# Designing a minibinder against a DUF4440 protein

The target is a DUF4440 domain-containing protein from Ancylostoma ceylanicum.

Target sequence: MTFQVRICQHNSGNTCRSWSIDFSAPHHGTRSPHKRKGTTALYSADMCSSEEARSTLKPIFDKYCKAIDEQQWNKDSILRAKLKELYPSFQAASFYDADAVLIQTGKKCVYGREAIKQELEKIENLMGKTTTKVSGEDYQMTTEFIILNVNFDTSTDKMGVVKGKTTQIWRKRNDTYLIYHEEFSFT

Starting binder sequence: MTVEVTVEAGAPLREVVEQALAALAREIAKSGDFEPDEELRREVRSIVLQLARGYRRYLGSDAELSQEEIDEFVDNTMEVLRAAEKEREAQ

Modelled complex:
């Protein structure tokens, strides 16, 4: 379930600016996800569940991977770097559910978004700048979850190339998915 | 200008304020027609207060921001806008 927050500027220019804020339910031409998404889902219902899971999750997963790698700032985007520094919701940890678990197989288990944020920062400090390639993506879908198994190959500044596997269980939350469980290991 | 953000219904007040302010700062920076001065700072503070009030009314919540939290949001937003101005001037 989502809502909209709208911020409107009034009287910009030569007069004192004023701002109004409005909270409202989402306003879509097809408010019902069933009507538009239902039509799309009927078309997509001929896809296997793996293909549907991939089309649904891949864009979000790519943003997550970019957020992981982009904890290194980009010279051409001072604004973006500052937004990530000052607004935690733009960090990689924001892709994790509040109740998520991050597990390094046989080593440690970390519970909750704040603890996961700290763990991701620790990993980043150990590795330095990273560039991650993924392969062998395997998607499985249930009503409320998408399970992703993937191999990663990460070039790092401080540790050379680090390879491994991760299993991520993404939970449906409103109009998106968040990582509810992740277990990874290095090879 | 109009800024619109979609937020999860279960999101805590601070997260809603963050998402709204980040979107606002992005749109102000995109406009290129701003000065991160005391007048804009007062406008940002007013927006933070309105966001908190709107959240409470819309969700029926008793959540509040402390004065320290409000100051932090305002300070951070102004810091983002100053960074955006610096980026524009480097062009």
């Amino acid at each position: 379930m989502t809502f909209q927050v709208r911020i409107c500027q009034h009287n910009s220019g030569n007069t004192c600016r004023s701002w109004s804020i409005d909270f409202s339910a989402p306003h879509h031409g097809t408010r019902s996800p069933h009507k538009r998404k239902g039509t799309t889902a009927l078309y997509s219902a001929d896809m296997c569940s793996s293909e549907e899971a991939r089309s649904t999750l891949k864009p979000i997963f790519d943003k997550y991977c970019k957020a992981i790698d982009e904890q290194q700032w980009n010279k051409d985007s001072i604004l973006r770097a500052k937004l990530k520094e000052l607004y935690p919701s733009f960090q990689a940890a924001s892709f994790y559910d509040a109740d998520a678990v991050l597990i390094q197989t046989g080593k440690k288990c970390v519970y909750g978004r704040e603890a996961i944020k700290q763990e991701l920062e620790k990993i980043e400090n150990l590795m330095g700048k990273t560039t991650t390639k993924v392969s062998g993506e395997d998607y499985q879908m249930t009503t409320e979850f998408i399970i992703l198994n993937v191999n990663f190959d990460t070039s790092t500044d401080k540790m050379g190339v680090v390879k491994g596997k991760t299993t991520q269980i993404w939970r449906k939350r409103n109009d998106t998915y968040l990582i509810y469980h992740e277990e990874f290991s290095f090879t | 200008m109009t800024v619109e953000v979609t937020v999860e219904a279960g999101a805590p007040l601070r997260e809603v304020v963050e998402q709204a302010l980040a979107a606002l700062a992005r749109e102000i920076a995109k406009s290129g027609d701003f000065e991160p001065d005391e007048e804009l700072r007062r406008e940002v503070r007013s927006i933070v207060l309105q966001l908190a009030r709107g959240y409470r009314r819309y969700l029926g919540s008793d959540a509040e921001l402390s004065q320290e939290e409000i100051d932090e949001f305002v300070d951070n937003t102004m810091e983002v806008l100053r960074a955006a101005e610096k980026e524009r001037e480097a062009q």

Every structure and binding outcome here comes from computation, with nothing measured in the laboratory.

## 1. V3A/A22G

In the binder's strand, Val3 shares a backbone hydrogen bond with target Ile7, while Ala22 in helix 1 rests against target Tyr87 and Phe90. In what direction, if any, would V3A/A22G move predicted binding?

Upward, and this candidate becomes the baseline. Ala3 keeps the backbone bond, and Gly22 only grazes target Leu83 and Phe90. Binder Gln19 gains a hydrogen bond to target Ser89, though some contacts elsewhere disappear. Smaller side chains may let the binder settle differently, but neither substitution can be credited alone.

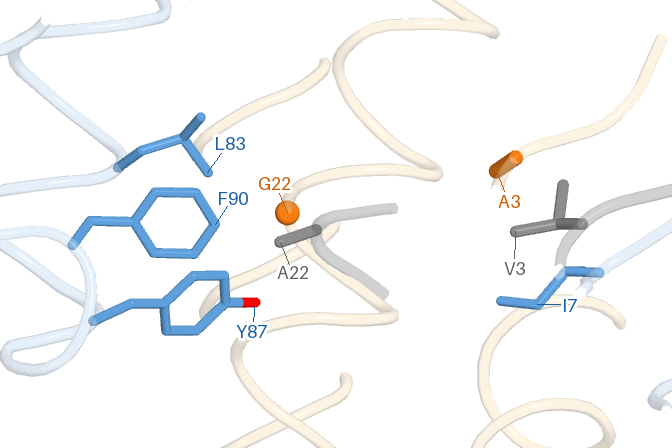
V3A/A22G near target Ile7, Leu83, Tyr87 and Phe90, with old side chains gray, new ones orange and target residues blue. The close-ups each come from a single predicted structure, whose polar contacts are dashed; a bond that most other predictions lack is treated as absent in the text.

## 2. I47R/E87I

Binder Ile47 in helix 2 touches target Ile7, Trp19 and Ile21. Glu87 in helix 3 meets target Ser77 and hydrogen-bonds to the backbone of target Ile78. Is I47R/E87I expected to enhance or reduce affinity?

It is expected to reduce it, so the baseline stays. The candidate cannot be placed reliably on the target. Putting a charge in a hydrophobic patch and removing a hydrogen-bonding side chain could each be responsible.

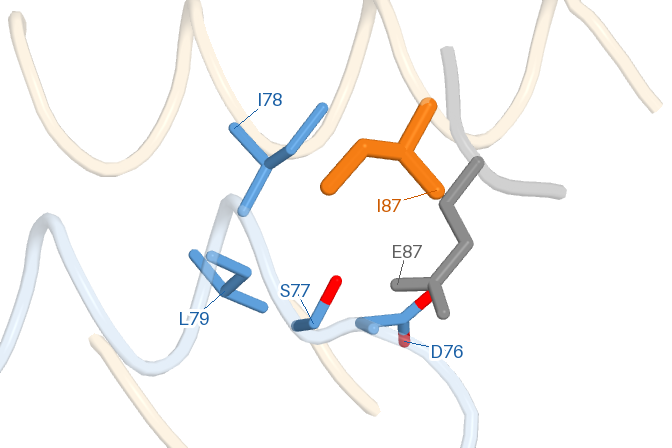
E87I beside target Asp76, Ser77, Ile78 and Leu79.

## 3. A20L/F73L

Binder Ala20 in helix 1 brushes target Val5 and Ile7, and Phe73 in helix 3 brushes target Tyr87. Does A20L/F73L retain, exceed or fall short of the baseline's predicted binding?

It falls far short and is discarded. No dependable binding arrangement emerges. Such faint original contacts explain little, though crowding at position 20 or disturbed packing within the binder is possible.

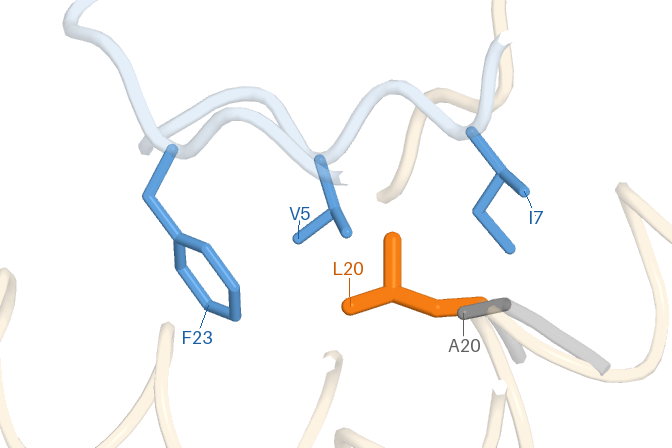
A20L overlaid on the baseline pose, near target Val5, Ile7 and Phe23.

## 4. Q19V

Binder Gln19 in helix 1 hydrogen-bonds to both the side chain and backbone of target Ser89 and lies against target Phe90. Does predicted binding drop with Q19V?

Yes, it drops, and Gln19 stays. The modelled complex becomes uncertain. Valine is short, has no polar group to offer the serine and is less suited to a helix, all plausible costs.

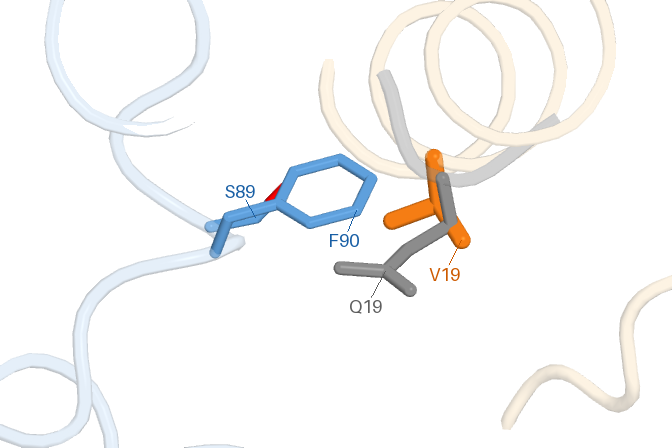
Q19V beside target Ser89 and Phe90.

## 5. T6Y/E79W

In the binder's strand, Thr6 touches target Thr2, and its backbone hydrogen-bonds to target Lys63. Glu79 in helix 3 forms a salt bridge with target Lys82 and touches target Leu86. What binding outcome is predicted for T6Y/E79W?

Greatly impaired binding, so both substitutions are dropped. The binder's position is left unresolved. Tryptophan cannot form the salt bridge, and either large ring might crowd the interface.

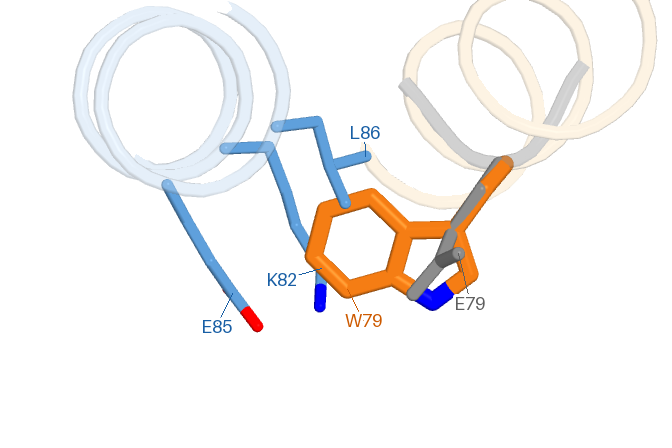
E79W overlaid on the baseline pose, near target Lys82, Glu85 and Leu86.

## 6. E8R

Binder Glu8, in the loop just after the strand, lies against target Ile60. Where does E8R land relative to the baseline in predicted binding?

Above it, making this the new baseline. Arg8 keeps the Ile60 contact and reaches target Thr176, forming a hydrogen bond. Arginine's length probably lets its stem lie along the hydrophobic residue while its tip finds a polar partner.

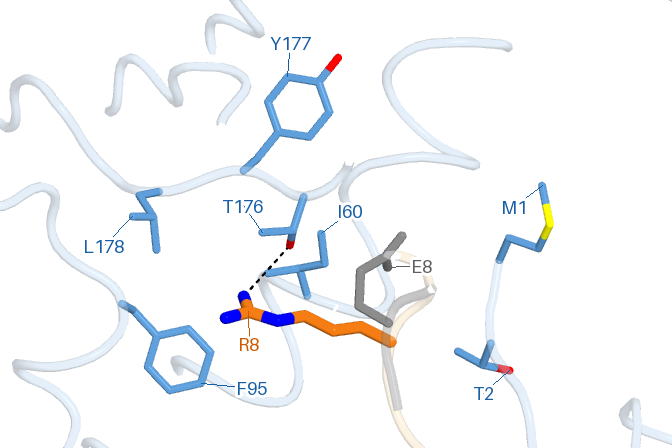
E8R with surrounding target residues, including Ile60 and Thr176.

## 7. E18M/N76Y

Binder Glu18 in helix 1 touches target Tyr87 and hydrogen-bonds to target Ser89. Asn76 in helix 3 sits against target Leu86 and Tyr87. Which way, if any, would E18M/N76Y move predicted binding?

Sharply downward, and the baseline stands. No trustworthy complex is obtained. Methionine gives up the polar link to the serine, and tyrosine adds bulk nearby, but their effects cannot be separated.

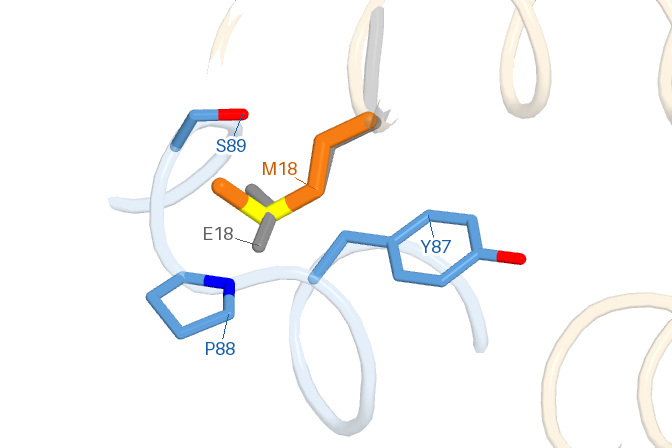
E18M overlaid on the baseline pose, near target Tyr87, Pro88 and Ser89.

## 8. A25F

Binder Ala25 in helix 1 makes only glancing contact with target Leu79. Is A25F expected to be affinity-enhancing or affinity-reducing?

It is expected to be reducing, so alanine stays. Phe25 does reach target Leu83 and Tyr87, but binder Ile47 loses touch with target Ile7. The ring may nudge the binder out of its best fit, showing that a new hydrophobic contact need not be a net gain.

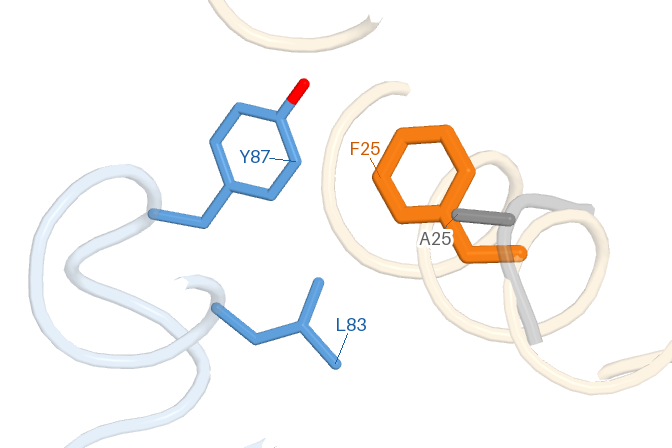
A25F beside target Leu83 and Tyr87.

## 9. A3V/Y58Q

Binder Ala3 pairs through its backbone with target Ile7. Tyr58 in helix 2 touches target Phe3, Phe23 and Ser24 and hydrogen-bonds to the backbone of target Ala25. Does A3V/Y58Q match, exceed or fall short of the baseline's predicted binding?

It falls short and is set aside. Val3 preserves the backbone bond, while Gln58 retains only the Phe23 contact. Losing the ring is a plausible cause, though the restored valine may also contribute.

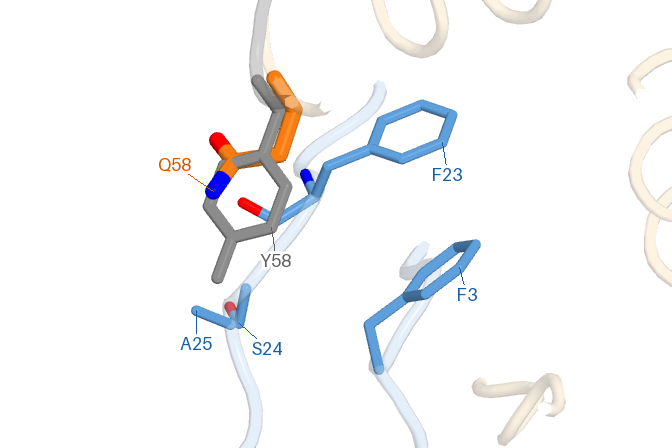
Y58Q near target Phe3, Phe23, Ser24 and Ala25.

## 10. Y58I

Here binder Tyr58 changes alone, from the same setting among target Phe3, Phe23, Ser24 and Ala25. Does predicted binding drop with Y58I?

Yes, steeply, so tyrosine remains. Like glutamine, isoleucine reaches only target Phe23. Hydrophobicity alone appears insufficient at a site where tyrosine supplies reach, a flat ring and a hydroxyl.

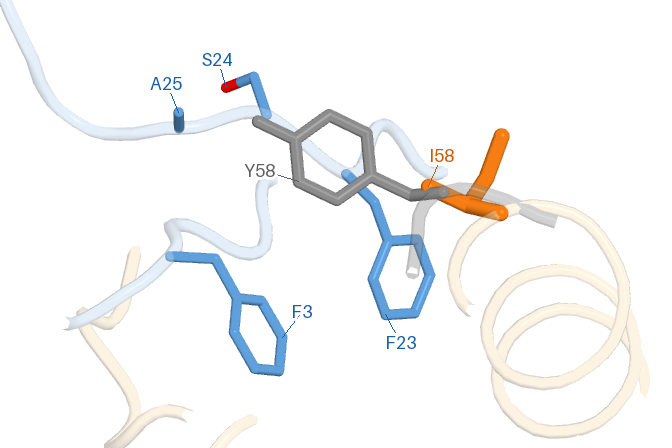
Y58I near target Phe3, Phe23, Ser24 and Ala25.

## 11. T6H

Binder Thr6 still contacts target Thr2, with its backbone bonded to target Lys63. How is binding predicted to fare with T6H?

It is severely impaired, and Thr6 is kept. The model finds no convincing placement. Together with the earlier tyrosine candidate, this suggests that rings fit poorly here, whereas compact, beta-branched threonine suits a strand.

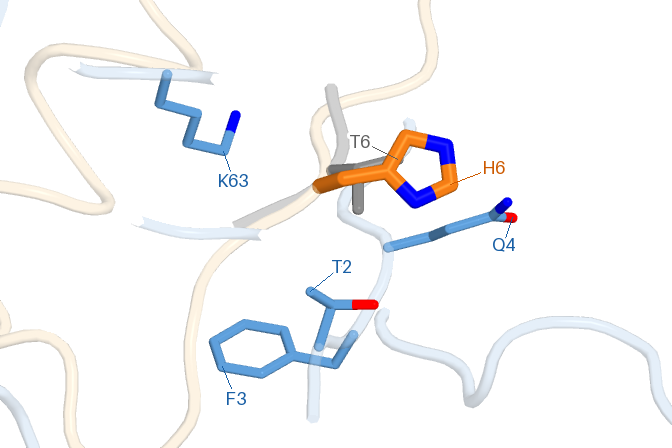
T6H overlaid on the baseline pose, near target Thr2, Phe3, Gln4 and Lys63.

## 12. R8P/Q19R

Binder Arg8 touches target Ile60 and hydrogen-bonds to target Thr176. Binder Gln19 hydrogen-bonds to target Ser89 and touches target Phe90. Where does R8P/Q19R land in predicted binding?

Far below the baseline, which is kept. Pro8 merely skims the target's first three residues and Thr176, while Arg19 touches target Ser89 without bonding to it. Both positions lose a hydrogen bond, and proline may also constrain the loop, so the blame could be shared.

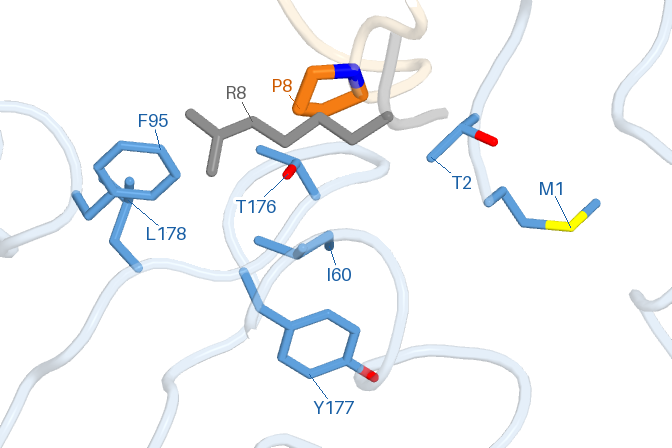
R8P with surrounding target residues, including Met1, Thr2, Ile60 and Thr176.

## 13. V7F/L24I

In the binder's strand, Val7 meets target Phe3 through both a backbone hydrogen bond and side-chain contact. Leu24 in helix 1 touches target Ile7 and Trp19. In what direction, if any, would V7F/L24I shift predicted binding?

Strongly upward, and both substitutions enter the baseline. Phe7 keeps the old interactions and adds target Val5, while Ile24 has the same partners as leucine. Nearby, binder Thr6 now meets target Pro59, and binder Arg8 reaches target Thr56. The ring may fill hydrophobic space beside the paired strands, although its contribution is not isolated from that of Ile24.

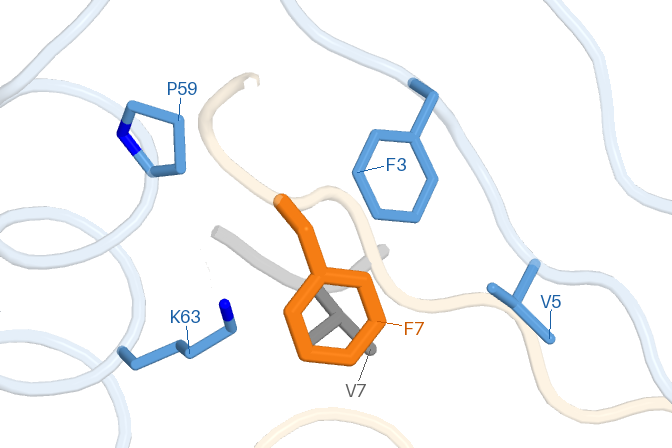
V7F near target Phe3, Val5, Pro59 and Lys63.

## 14. E18A/Y58W

Binder Glu18 now rests against target Pro88, and binder Tyr58 against target Phe3, Phe23 and Ser24. Should E18A/Y58W be expected to raise or lower affinity?

It is expected to lower it greatly, and is not adopted. Ala18 only brushes target Tyr87, and Trp58 holds no consistent contact. Tryptophan may be too large or wrongly shaped for the tyrosine site, though shortening Glu18 could matter too.

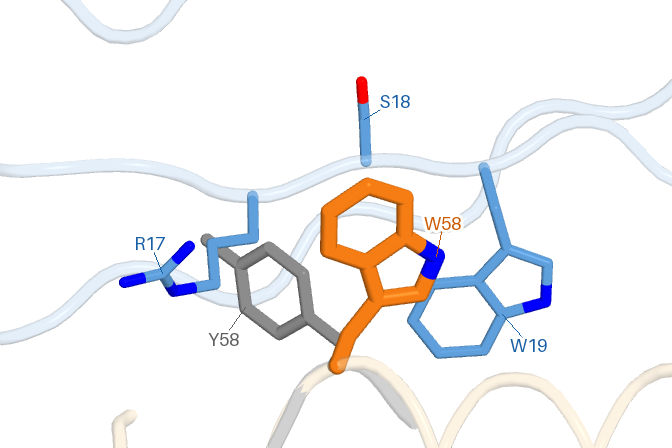
Y58W near target Arg17, Ser18 and Trp19, with the old binder overlaid on the new pose.

## 15. Q19M/R26N

Binder Gln19 now hydrogen-bonds to target Lys63 and touches target Ser89. Also in helix 1, Arg26 lies against target Trp73, Leu83 and Phe90, close to the like charge of target Lys66. Does Q19M/R26N retain, exceed or fall short of the baseline's predicted binding?

It falls short by a wide margin and is discarded. Met19 touches target Ser89 and Phe90 but makes no hydrogen bond, and Asn26 reaches only target Leu79. These losses seem to outweigh any relief of charge repulsion.

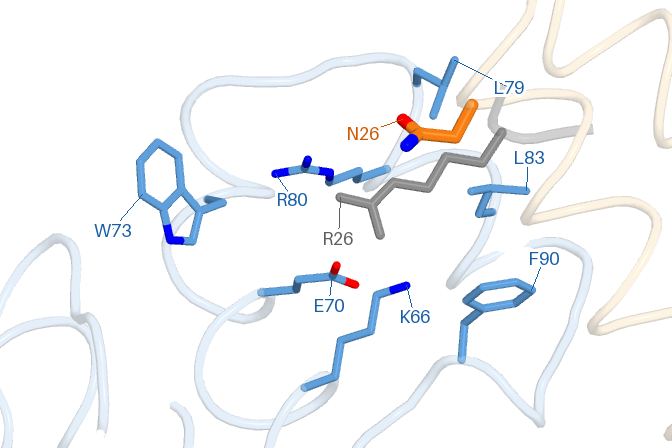
R26N with surrounding target residues, including Lys66, Trp73, Leu79, Leu83 and Phe90.

## 16. E4Y/R8L

In the binder's strand, Glu4 touches target Gln4 and Arg6. Binder Arg8 contacts target Thr56, Ile60 and Thr176 and hydrogen-bonds to the backbone of target Asp175. Does predicted binding drop with E4Y/R8L?

Yes, heavily, leaving the baseline unchanged. The candidate has no well-defined bound position. Leucine lacks arginine's reach and polar tip, while tyrosine removes a negative charge beside target Arg6. Either could hurt.

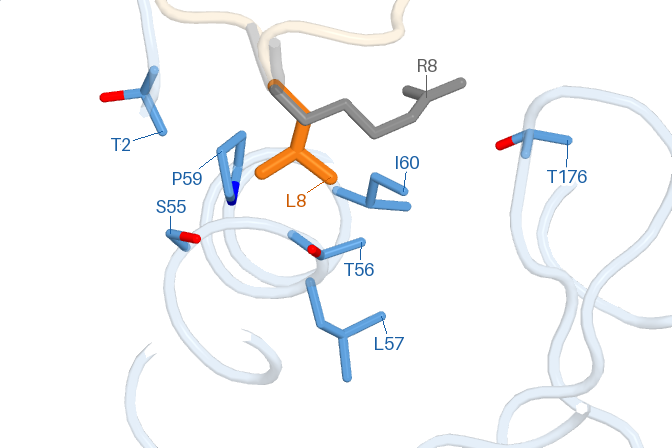
R8L overlaid on the baseline pose, near target Thr56, Pro59, Ile60 and Thr176.

## 17. I24W/E87Q

Binder Ile24 sits against target Ile7 and Trp19. Binder Glu87 hydrogen-bonds to target Ser77 and to the backbone of target Ile78 and Leu79. What is the predicted binding outcome of I24W/E87Q?

Much weaker binding, so neither substitution is kept. Trp24 has the same partners as before. Gln87 touches target Asp76 but keeps only the bond to target Ile78. A carboxylate probably suits this cluster of hydrogen-bond donors better than an amide does, though tryptophan's bulk may also cost something.

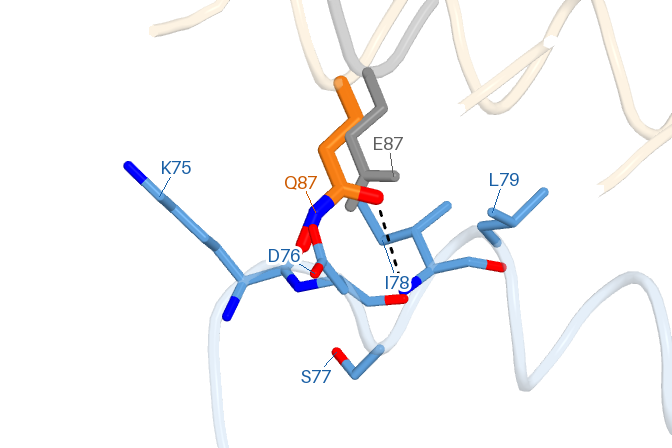
E87Q near target Asp76, Ser77, Ile78 and Leu79.

## 18. T2D/V5T

In the binder's strand, Thr2 touches target Arg6 and Cys8, and Val5 pairs backbone to backbone with the target's own Val5. Where does T2D/V5T land relative to the baseline in predicted binding?

Far below it, and the baseline stays. The prediction settles on no reliable complex. Although aspartate might attract target Arg6, it is a poor strand former, and threonine adds polarity in the middle of the pairing. Their separate effects are unknown.

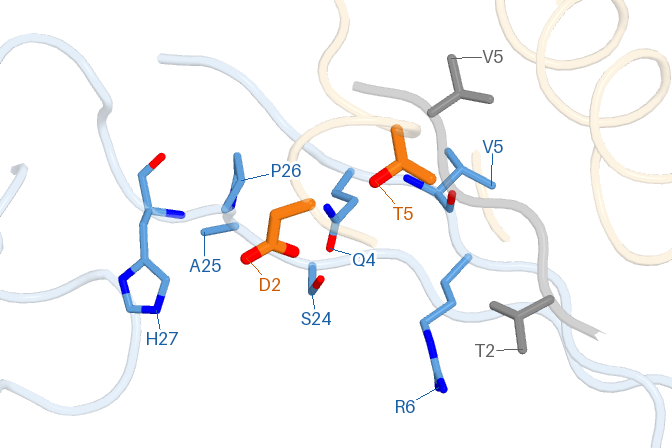
T2D/V5T overlaid on the baseline pose, near target Gln4, Val5, Arg6 and Ser24.

## The best design and what the target wants

Candidate 13 is the best overall, carrying V3A, V7F, E8R, A22G and L24I. It is predicted to bind far better than the starting design, with a confidently modelled interface.

Final binder sequence: MTAEVTFRAGAPLREVVEQALGAIAREIAKSGDFEPDEELRREVRSIVLQLARGYRRYLGSDAELSQEEIDEFVDNTMEVLRAAEKEREAQ

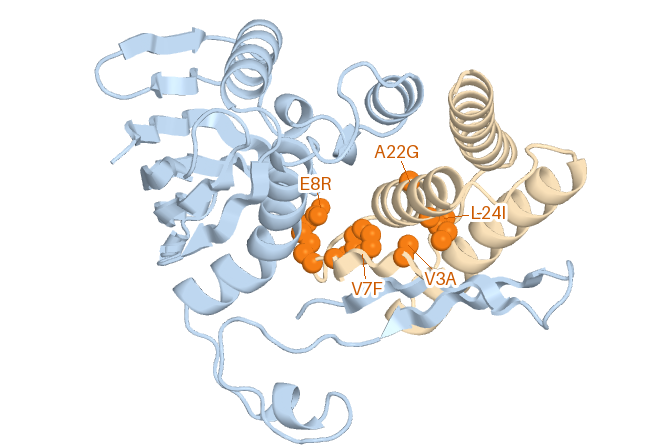
The final complex, with the target pale blue, the binder pale orange and side chains that differ from the start as orange spheres.

The predictions favor a binder whose odd-numbered residues from 1 to 9 pair through their backbones with the target's first strand. Along that stretch they favor compact Thr6, Phe7 against target Phe3 and Val5, and long, polar-tipped Arg8 reaching toward target Asp175 and Thr176. Phe7 arrived with Ile24, and Ala3 with Gly22, so these are supported only as pairs.

Among the binder's helices, the predictions favor aliphatic residues at 24 and 47 against target Trp19, and tyrosine at 58 against target Phe3 and Phe23. They also favor hydrogen-bonding Gln19 near target Lys63 and Ser89. With less certainty, since they changed only in pairs, they support long Arg26 across target Trp73 and Phe90, acidic Glu79 at target Lys82, and acidic Glu87 at target Ser77 to Leu79.

The clearest things to avoid in the binder are rings at 6 and 25, valine at 19 and isoleucine at 58. More broadly, the predictions disfavor trading well-placed polar groups for hydrophobic bulk.